Nanobody designs against a Curtobacterium RelE/ParE family toxin

The target was a type II toxin-antitoxin system RelE/ParE family toxin from Curtobacterium: MEIDWPREFNDQLDRLEADTSPRGRRRLQLLTFMLKRLRDLEEAPVQDTAMIKRVRQSRKHLVWRVSHPYVPGVALRVICWFPPTQDRVVVALFSGDKASMGDVFYDTVGTRADRLIDHWLDETKER

Starting nanobody, numbered sequentially along the chain: QVQLQESGGGLVQPGGSLRLSCAASGTRFRLLELGWYRQAPGKERELVASIFIPGDPDYAESVEGRFTISRDNVKNTLYLQMNSLKPEDTAMYYCRDVIRNSWGQGTQVTVSS

Folding the sequences together gives this model.
Amino acid sequence: MEIDWPREFNDQLDRLEADTSPRGRRRLQLLTFMLKRLRDLEEAPVQDTAMIKRVRQSRKHLVWRVSHPYVPGVALRVICWFPPTQDRVVVALFSGDKASMGDVFYDTVGTRADRLIDHWLDETKER
Amino acid sequence: QVQLQESGGGLVQPGGSLRLSCAASGTRFRLLELGWYRQAPGKERELVASIFIPGDPDYAESVEGRFTISRDNVKNTLYLQMNSLKPEDTAMYYCRDVIRNSWGQGTQVTVSS
């Protein structure tokens, strides 16, 4: 798969990179691990796997979350989308720490994903 | 798709310096894992330097202490500062986005007296 992301994902990378503590470095390593997992996919998922699961709160688009193996004190997820019109493309939309408010933002996750998908579509179509 | 374009190669005398640049087009991208590779005549392409956030840069033993990899996230540009150049550094130099497995076209570096 070719991995891509909207410009807003760069803001999250900047914030993670600014944390030079061992924990901040570990979070960036785990994020990169999840991005490499997406890159290495041969095709878009059709069902849940151990590390890639459907986000049920998304109603407009098929949105997925990527996890990493257990690490104490860190539980990152990457929210991603597989464009139906572009074979072999995966879009990393945003990341978050599961410990920090998963259930409270179910509706917000779907709206956020839709907005970021629209931004990515605008960026790629207007080149 | 990220496209990469190298520049800054040329002819230089032994002991001289060059600074290579790799510009990423499609400017919405942030590069997480980036590398410089080189291929000398009759040899296989080899890693010269890589930078991986949040880790420290890695260097091939043959260039450590002489070459410095860096990046500018605002300009989406990767750099390779090459000091104390030797004839054995003569090669085509390529940049790579490791996450997307994308390569540049290359820039020639020639070190000769």
């Amino acid at each position: 798969m070719e991995i891509d992301w909207p410009r807003e994902f760069n803001d999250q990378l900047d914030r993670l990179e600014a944390d030079t503590s061992p924990r901040g470095r570990r979070r960036l390593q785990l994020l990169t691990f999840m991005l490499k997992r997406l890159r290495d996919l041969e095709e878009a998922p059709v069902q849940d796997t151990a590390m890639i699961k459907r986000v049920r709160q998304s109603r407009k688009h098929l949105v997925w979350r990527v996890s990493h193996p257990y690490v104490p004190g860190v539980a990152l997820r990457v929210i991603c989308w597989f464009p139906p019109t572009q074979d072999r493309v995966v879009v990393a939309l945003f990341s978050g720490d599961k410990a920090s408010m998963g259930d409270v933002f179910y509706d917000t996750v779907g709206t956020r994903a839709d907005r970021l998908i629209d931004h990515w579509l605008d960026e790629t179509k207007e080149r | 798709q990220v496209q990469l374009q190298e520049s800054g190669g040329g002819l230089v005398q032994p002991g001289g310096s060059l600074r290579l640049s790799c510009a990423a087009s499609g400017t919405r991208f942030r590069l997480l894992e980036l590398g410089w590779y080189r291929q000398a005549p009759g040899k296989e392409r080899e890693l010269v330097a890589s930078i991986f956030i949040p880790g420290d840069p890695d260097y091939a033993e043959s260039v450590e202490g002489r070459f410095t990899i860096s990046r500018d996230n605002v300009k989406n540009t990767l750099y390779l500062q090459m000091n104390s150049l030797k004839p054995e550094d003569t090669a085509m130099y390529y940049c790579r986005d490791v996450i997307r497995n994308s390569w540049g076209q290359g820039t020639q570096v020639t070190v000769s007296s």

However plausible they look, all structures and binding effects described here were computed, not measured.

The first candidate combined Arg30→Glu in CDR1 with Val98→Ile in CDR3, and its predicted affinity was lower than that of the starting design. Binder Arg30 had formed salt bridges with target Asp14 and Glu17, while Val98 had made a backbone hydrogen bond to target Arg39. The variant could not be placed reliably. A glutamate facing two carboxylates was the likelier problem, although the edits were not separated. The starting design remained the baseline.

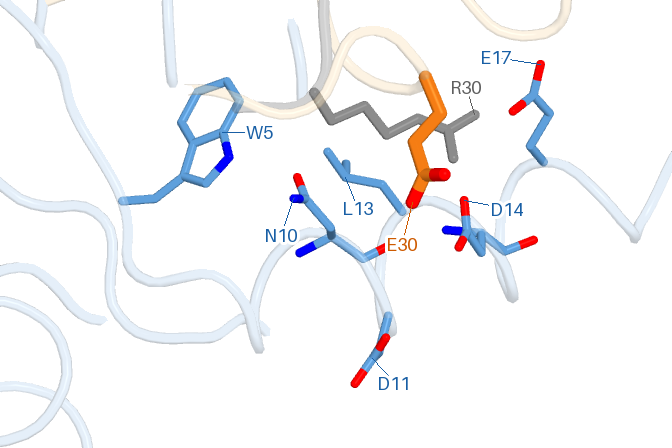
Arg30→Glu on the earlier pose near target Asp14 and Glu17, with the old side chain gray, the new one orange and target residues blue. Here and below, any dashes link polar atoms that lie close in one sampled model; the description keeps to bonds found in a majority of the models.

With Phe52→Leu in CDR2 and Ile99→Val in CDR3, the modelled interface improved greatly. Phe52 had packed against target Thr32, and leucine reached Gln29 as well. Ile99 had rested on target Lys36, whereas valine lay against the hydrophobic Trp5 and Leu35. Binder Arg28 also gained a hydrogen bond to the backbone of target Trp5, and Arg100 a salt bridge with target Asp4. The smaller side chains may have let the loops settle more closely, but neither edit could be credited alone. This candidate became the baseline.

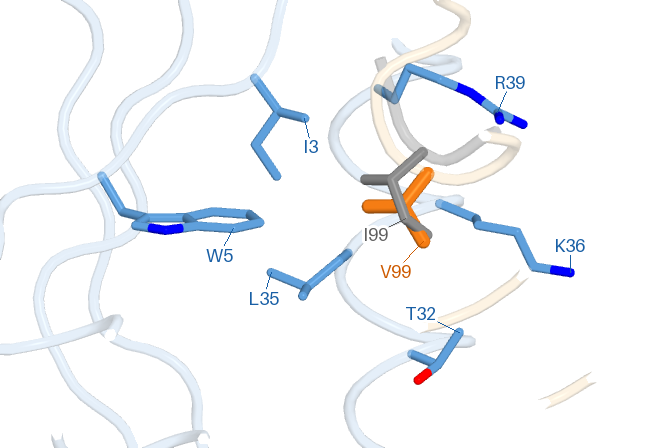
Ile99→Val beside target Trp5, Leu35 and Lys36.

Arg28→Ser in CDR1 was predicted to be strongly deleterious. The arginine had bridged target Asp4 and Glu123, despite lying near the like-charged Arg127. Serine kept the hydrogen bond to the backbone of target Trp5 and added other contacts with that residue, but these apparently could not replace two salt bridges. Arg28 was retained.

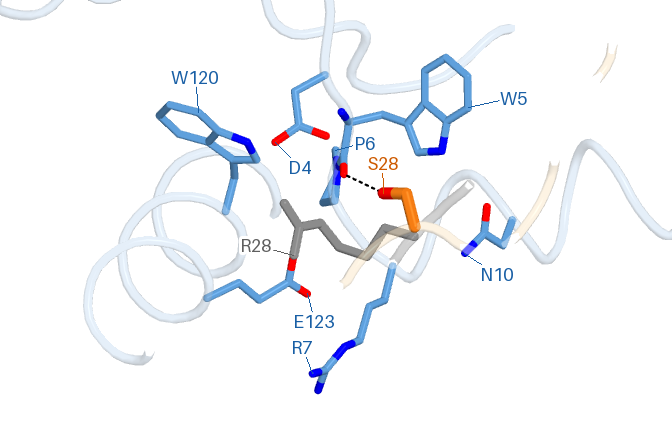
Arg28→Ser with target Asp4, Trp5 and Glu123.

The CDR1 pair Arg30→Gln and Leu32→Phe was far inferior by the score, and gave no dependable pose. Glutamine lacked the charge with which Arg30 had engaged target Asp14 and Glu17. Leu32 had only grazed target Leu28, Thr32 and Leu35, but an aromatic ring may still have been too bulky there. Either edit could have been responsible, and both were dropped.

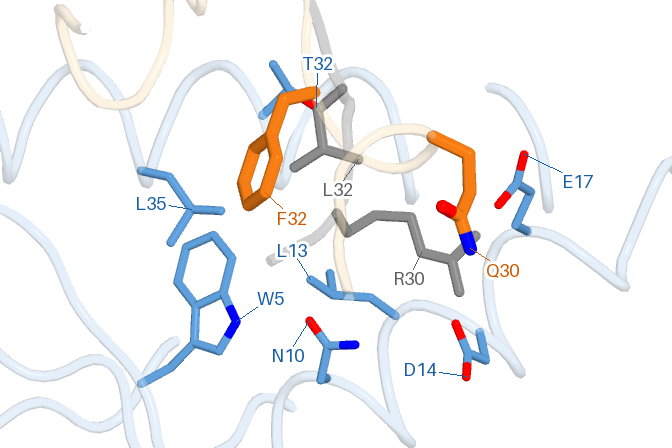
Arg30→Gln and Leu32→Phe on the earlier pose, with target Asp14, Glu17, Thr32 and Leu35.

Gly55→Glu in CDR2 was predicted to be neutral. Glycine had made little contact with target Arg25, and glutamate formed a salt bridge with it. Binder CDR1 gained contacts with target Asp4 and Asn10, while Arg100 lost its bridge to Asp4. The gains and the loss may have cancelled, and the baseline stood.

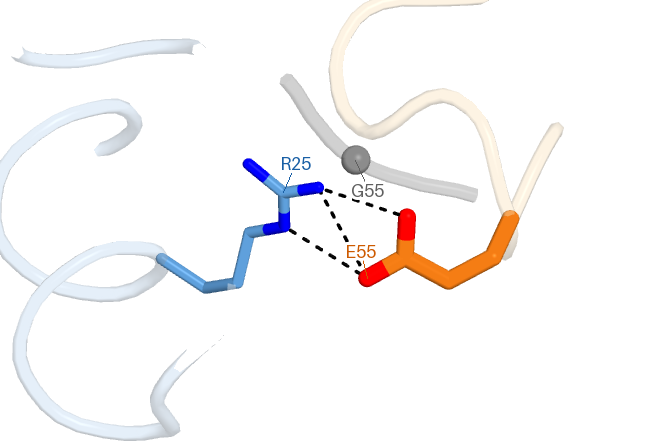
Gly55→Glu facing target Arg25, with the old binder laid onto the new pose.

The modelled interface deteriorated sharply with Val99→Leu. Leucine still touched target Trp5, but exchanged Leu35 for Ile3 and Lys36, and binder Leu52 came away from target Gln29 and Thr32. The longer side chain probably fitted poorly and disturbed the seating of CDR2. Valine stayed.

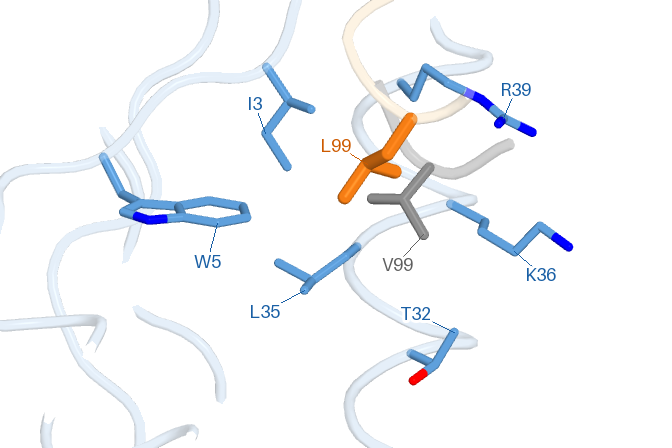
Val99→Leu among target Ile3, Trp5, Leu35 and Lys36.

For Pro54→Asn in CDR2 together with Val98→Asn in CDR3, the predicted effect was negative. Proline had only brushed target Arg25, whereas Asn54 packed against target Leu28, and Asn98 preserved the backbone hydrogen bond to target Arg39. Binder Phe29 and Ile53 gained packing, but Arg28 and Arg100 each lost a contact with target Trp5, and Arg28 no longer packed against Glu123. Those losses may have outweighed the gains, though they could not be traced to one edit. The pair was not kept.

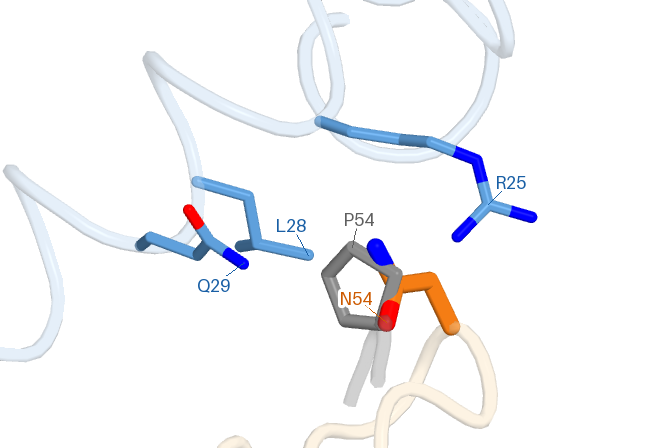
Pro54→Asn near target Arg25, Leu28 and Gln29.

Leu52→Gln left predicted affinity essentially unchanged. Glutamine held the contact with target Thr32 and gave up the one with Gln29. This polar stretch of target helix seemed to accept a medium-sized side chain whether or not it was hydrophobic. The baseline kept leucine.

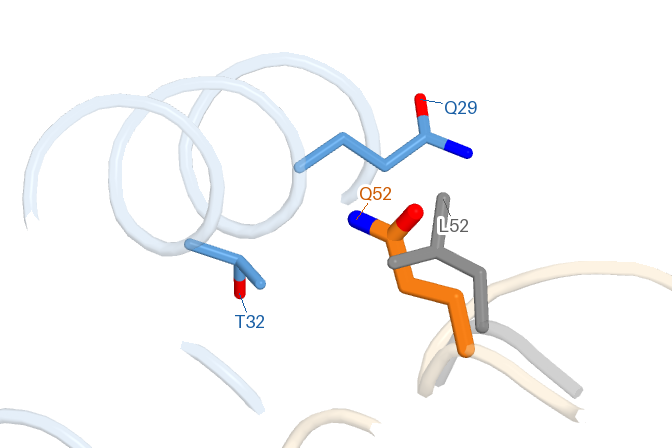
Leu52→Gln against target Gln29 and Thr32.

Arg28→Gln was inferior by the score. Glutamine packed against target Arg7 and made a backbone hydrogen bond to Asn10, but the salt bridges with Asp4 and Glu123 and the bond to the Trp5 backbone were gone. Length and polarity without charge appeared insufficient, and the edit was discarded.

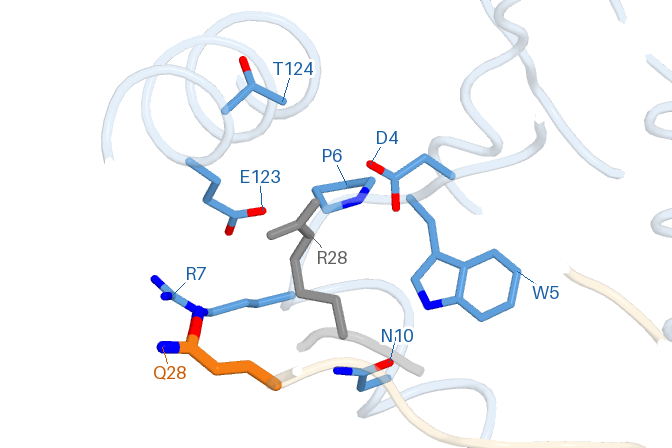
Arg28→Gln with target Asp4, Arg7, Asn10 and Glu123.

Predicted affinity was much lower with Val99→Tyr. Tyrosine lay against target Arg39 instead of Trp5 and Leu35, and the whole pose shifted. Binder Val98 lost its backbone hydrogen bond to Arg39, while Arg30 and Leu32 moved onto target Trp5. As with leucine, the side chain was probably too large for the space valine filled, and the baseline was unchanged.

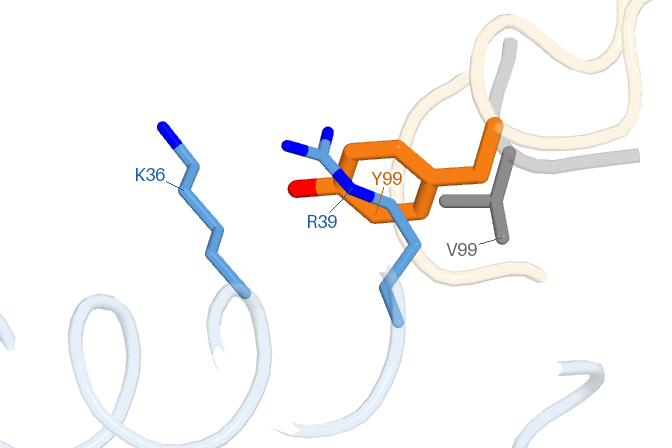
Val99→Tyr near target Lys36 and Arg39, with the old binder laid onto the new pose.

Arg28→Pro had a strongly negative predicted effect and was set aside. Proline merely packed against target Arg7, with none of the arginine's salt bridges or hydrogen bonding, and binder Arg100 lost its bridge to target Asp4 too. The ring may also have constrained CDR1 unfavorably.

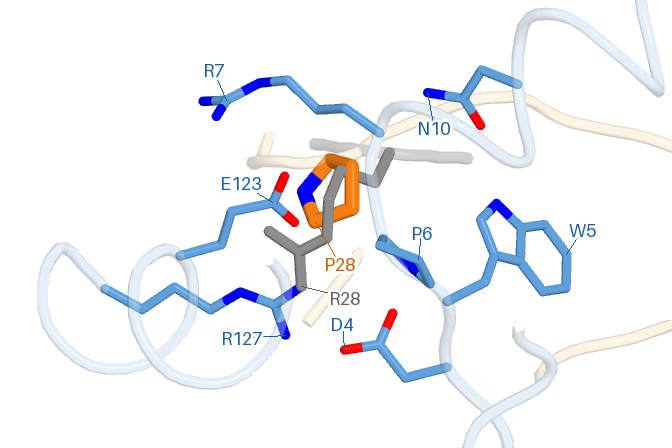
Arg28→Pro with target Asp4, Arg7 and Glu123.

Arg28→Thr was predicted to be highly deleterious. No trustworthy pose emerged, so there were no new contacts to read. Threonine, short and uncharged, presumably could not span target Asp4 and Glu123 as arginine had. The baseline again kept Arg28.

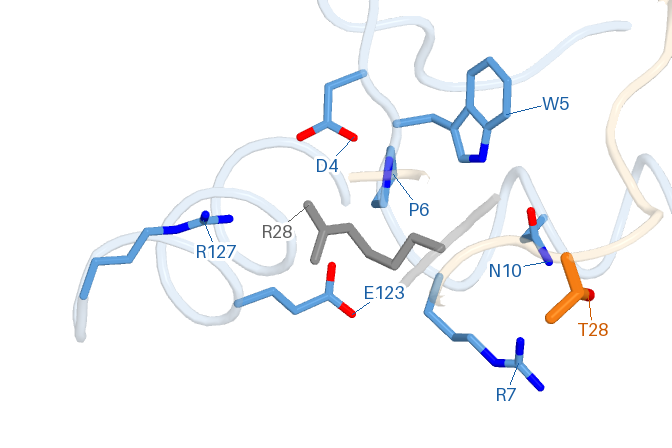
Arg28→Thr on the earlier pose, between target Asp4 and Glu123.

Phe29→His in CDR1 gave a higher predicted affinity. Phenylalanine had scarcely reached target Asn10, whereas histidine hydrogen-bonded to Asp4 and packed against Trp5. A ring that could also donate a hydrogen bond seemed well suited to these acidic and aromatic neighbors. Binder Arg28 and Arg30 gained backbone hydrogen bonds to target Asn10, and Arg100 a salt bridge with target Glu2, although Arg28 lost its packing against Glu123. This candidate became the baseline.

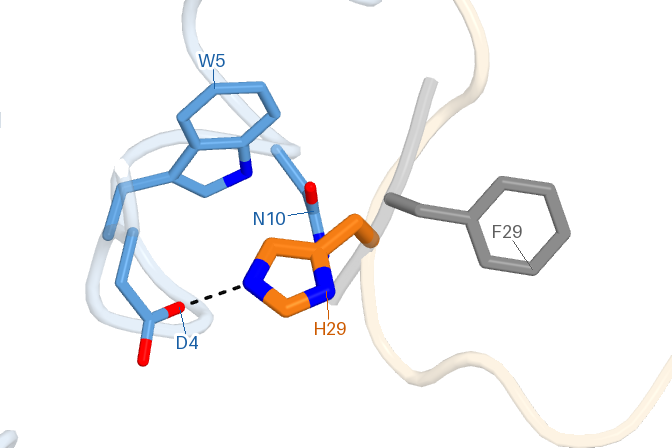
Phe29→His beside target Asp4, Trp5 and Asn10.

By the score, Leu32→Ile was level with the baseline. Leucine had packed against target Leu13, and isoleucine touched Trp5 as well. The two similarly sized aliphatic side chains appeared interchangeable on this hydrophobic surface, and the edit was not carried forward.

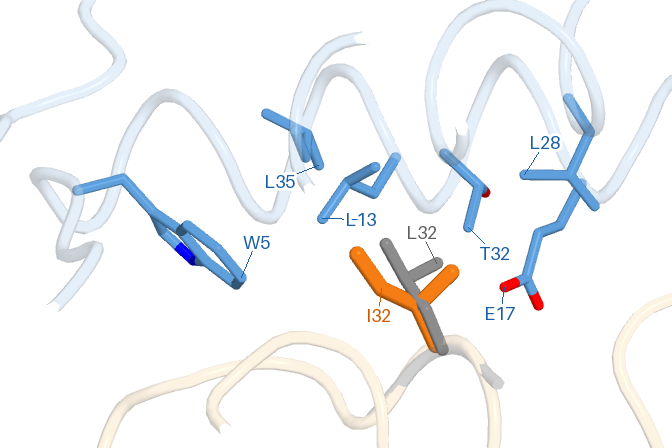
Leu32→Ile near target Trp5 and Leu13.

When Asp56→Asn in CDR2 was combined with Arg100→Pro in CDR3, the modelled interface deteriorated severely. Asp56 had been in marginal contact with target Gln29, and asparagine made no lasting contact. Arg100 had supplied a salt bridge with target Glu2, a hydrogen bond to the Ile3 backbone and packing against Trp5, while proline only rested on Ile3. Losing the arginine was the more probable cause, though it was not tested alone. Neither edit was kept.

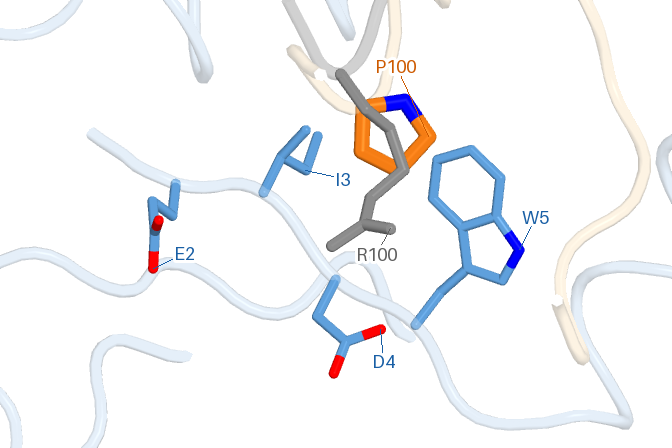
Arg100→Pro with target Glu2, Ile3, Asp4 and Trp5.

Pro54→Asn on its own was predicted to be beneficial. Asparagine again replaced a glancing contact with target Arg25 by packing against Leu28. Binder Leu32 and Glu33 gained contact with target Thr32, and Ile53 moved from target Arg25 and Gln29 toward Glu17, while Arg30 lost some packing against target Asp14. Removing the proline may have freed CDR2 to reseat. The result cast suspicion on Val98→Asn in the earlier pairing, although that baseline had lacked His29. This candidate became the baseline.

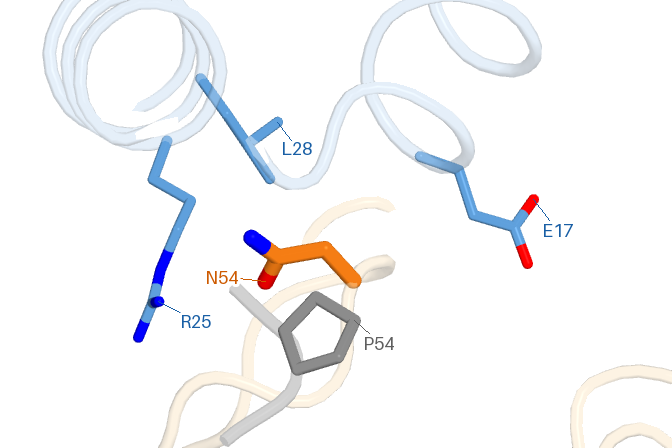
Pro54→Asn near target Glu17, Arg25 and Leu28, with the old binder laid onto the new pose.

The best design carried Phe29→His, Phe52→Leu, Pro54→Asn and Ile99→Val. It was far superior to the start by the score, and its interface was predicted with confidence.

Final sequence: QVQLQESGGGLVQPGGSLRLSCAASGTRHRLLELGWYRQAPGKERELVASILINGDPDYAESVEGRFTISRDNVKNTLYLQMNSLKPEDTAMYYCRDVVRNSWGQGTQVTVSS

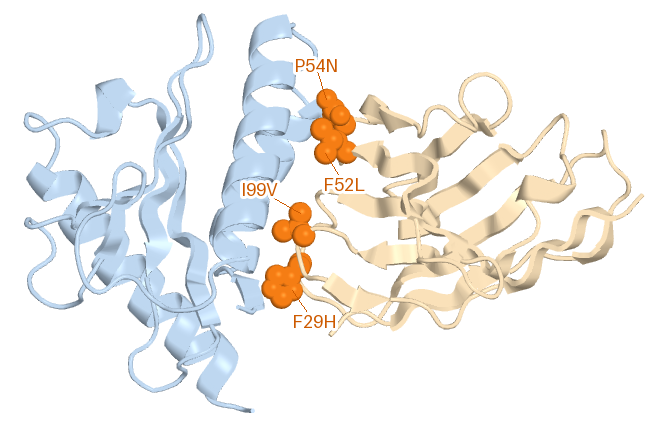
The final complex, with the target pale blue, the binder pale orange and the side chains that differ from the start as orange spheres.

Overall, the predictions favored positive charge facing the target's acidic residues. Binder Arg28, between target Asp4 and Glu123, had the clearest support, since all four replacements were inferior. Arg30, against target Asp14 and Glu17, and Arg100, against target Glu2 and Asp4, also looked worth preserving, although they were only changed in pairs. Around target Trp5, the models preferred histidine at binder position 29, which also bonded to Asp4, and a small valine at 99, which also reached Leu35.

Along the target helix bearing Leu28 and Thr32, binder position 52 accepted leucine or glutamine, and 54 did better with asparagine than proline. Position 32 took leucine or isoleucine equally, and a new salt bridge from 55 brought no net gain. The predictions argued against removing the three arginines or enlarging residue 99, and gave no support to changing Val98, whose backbone bonded to target Arg39.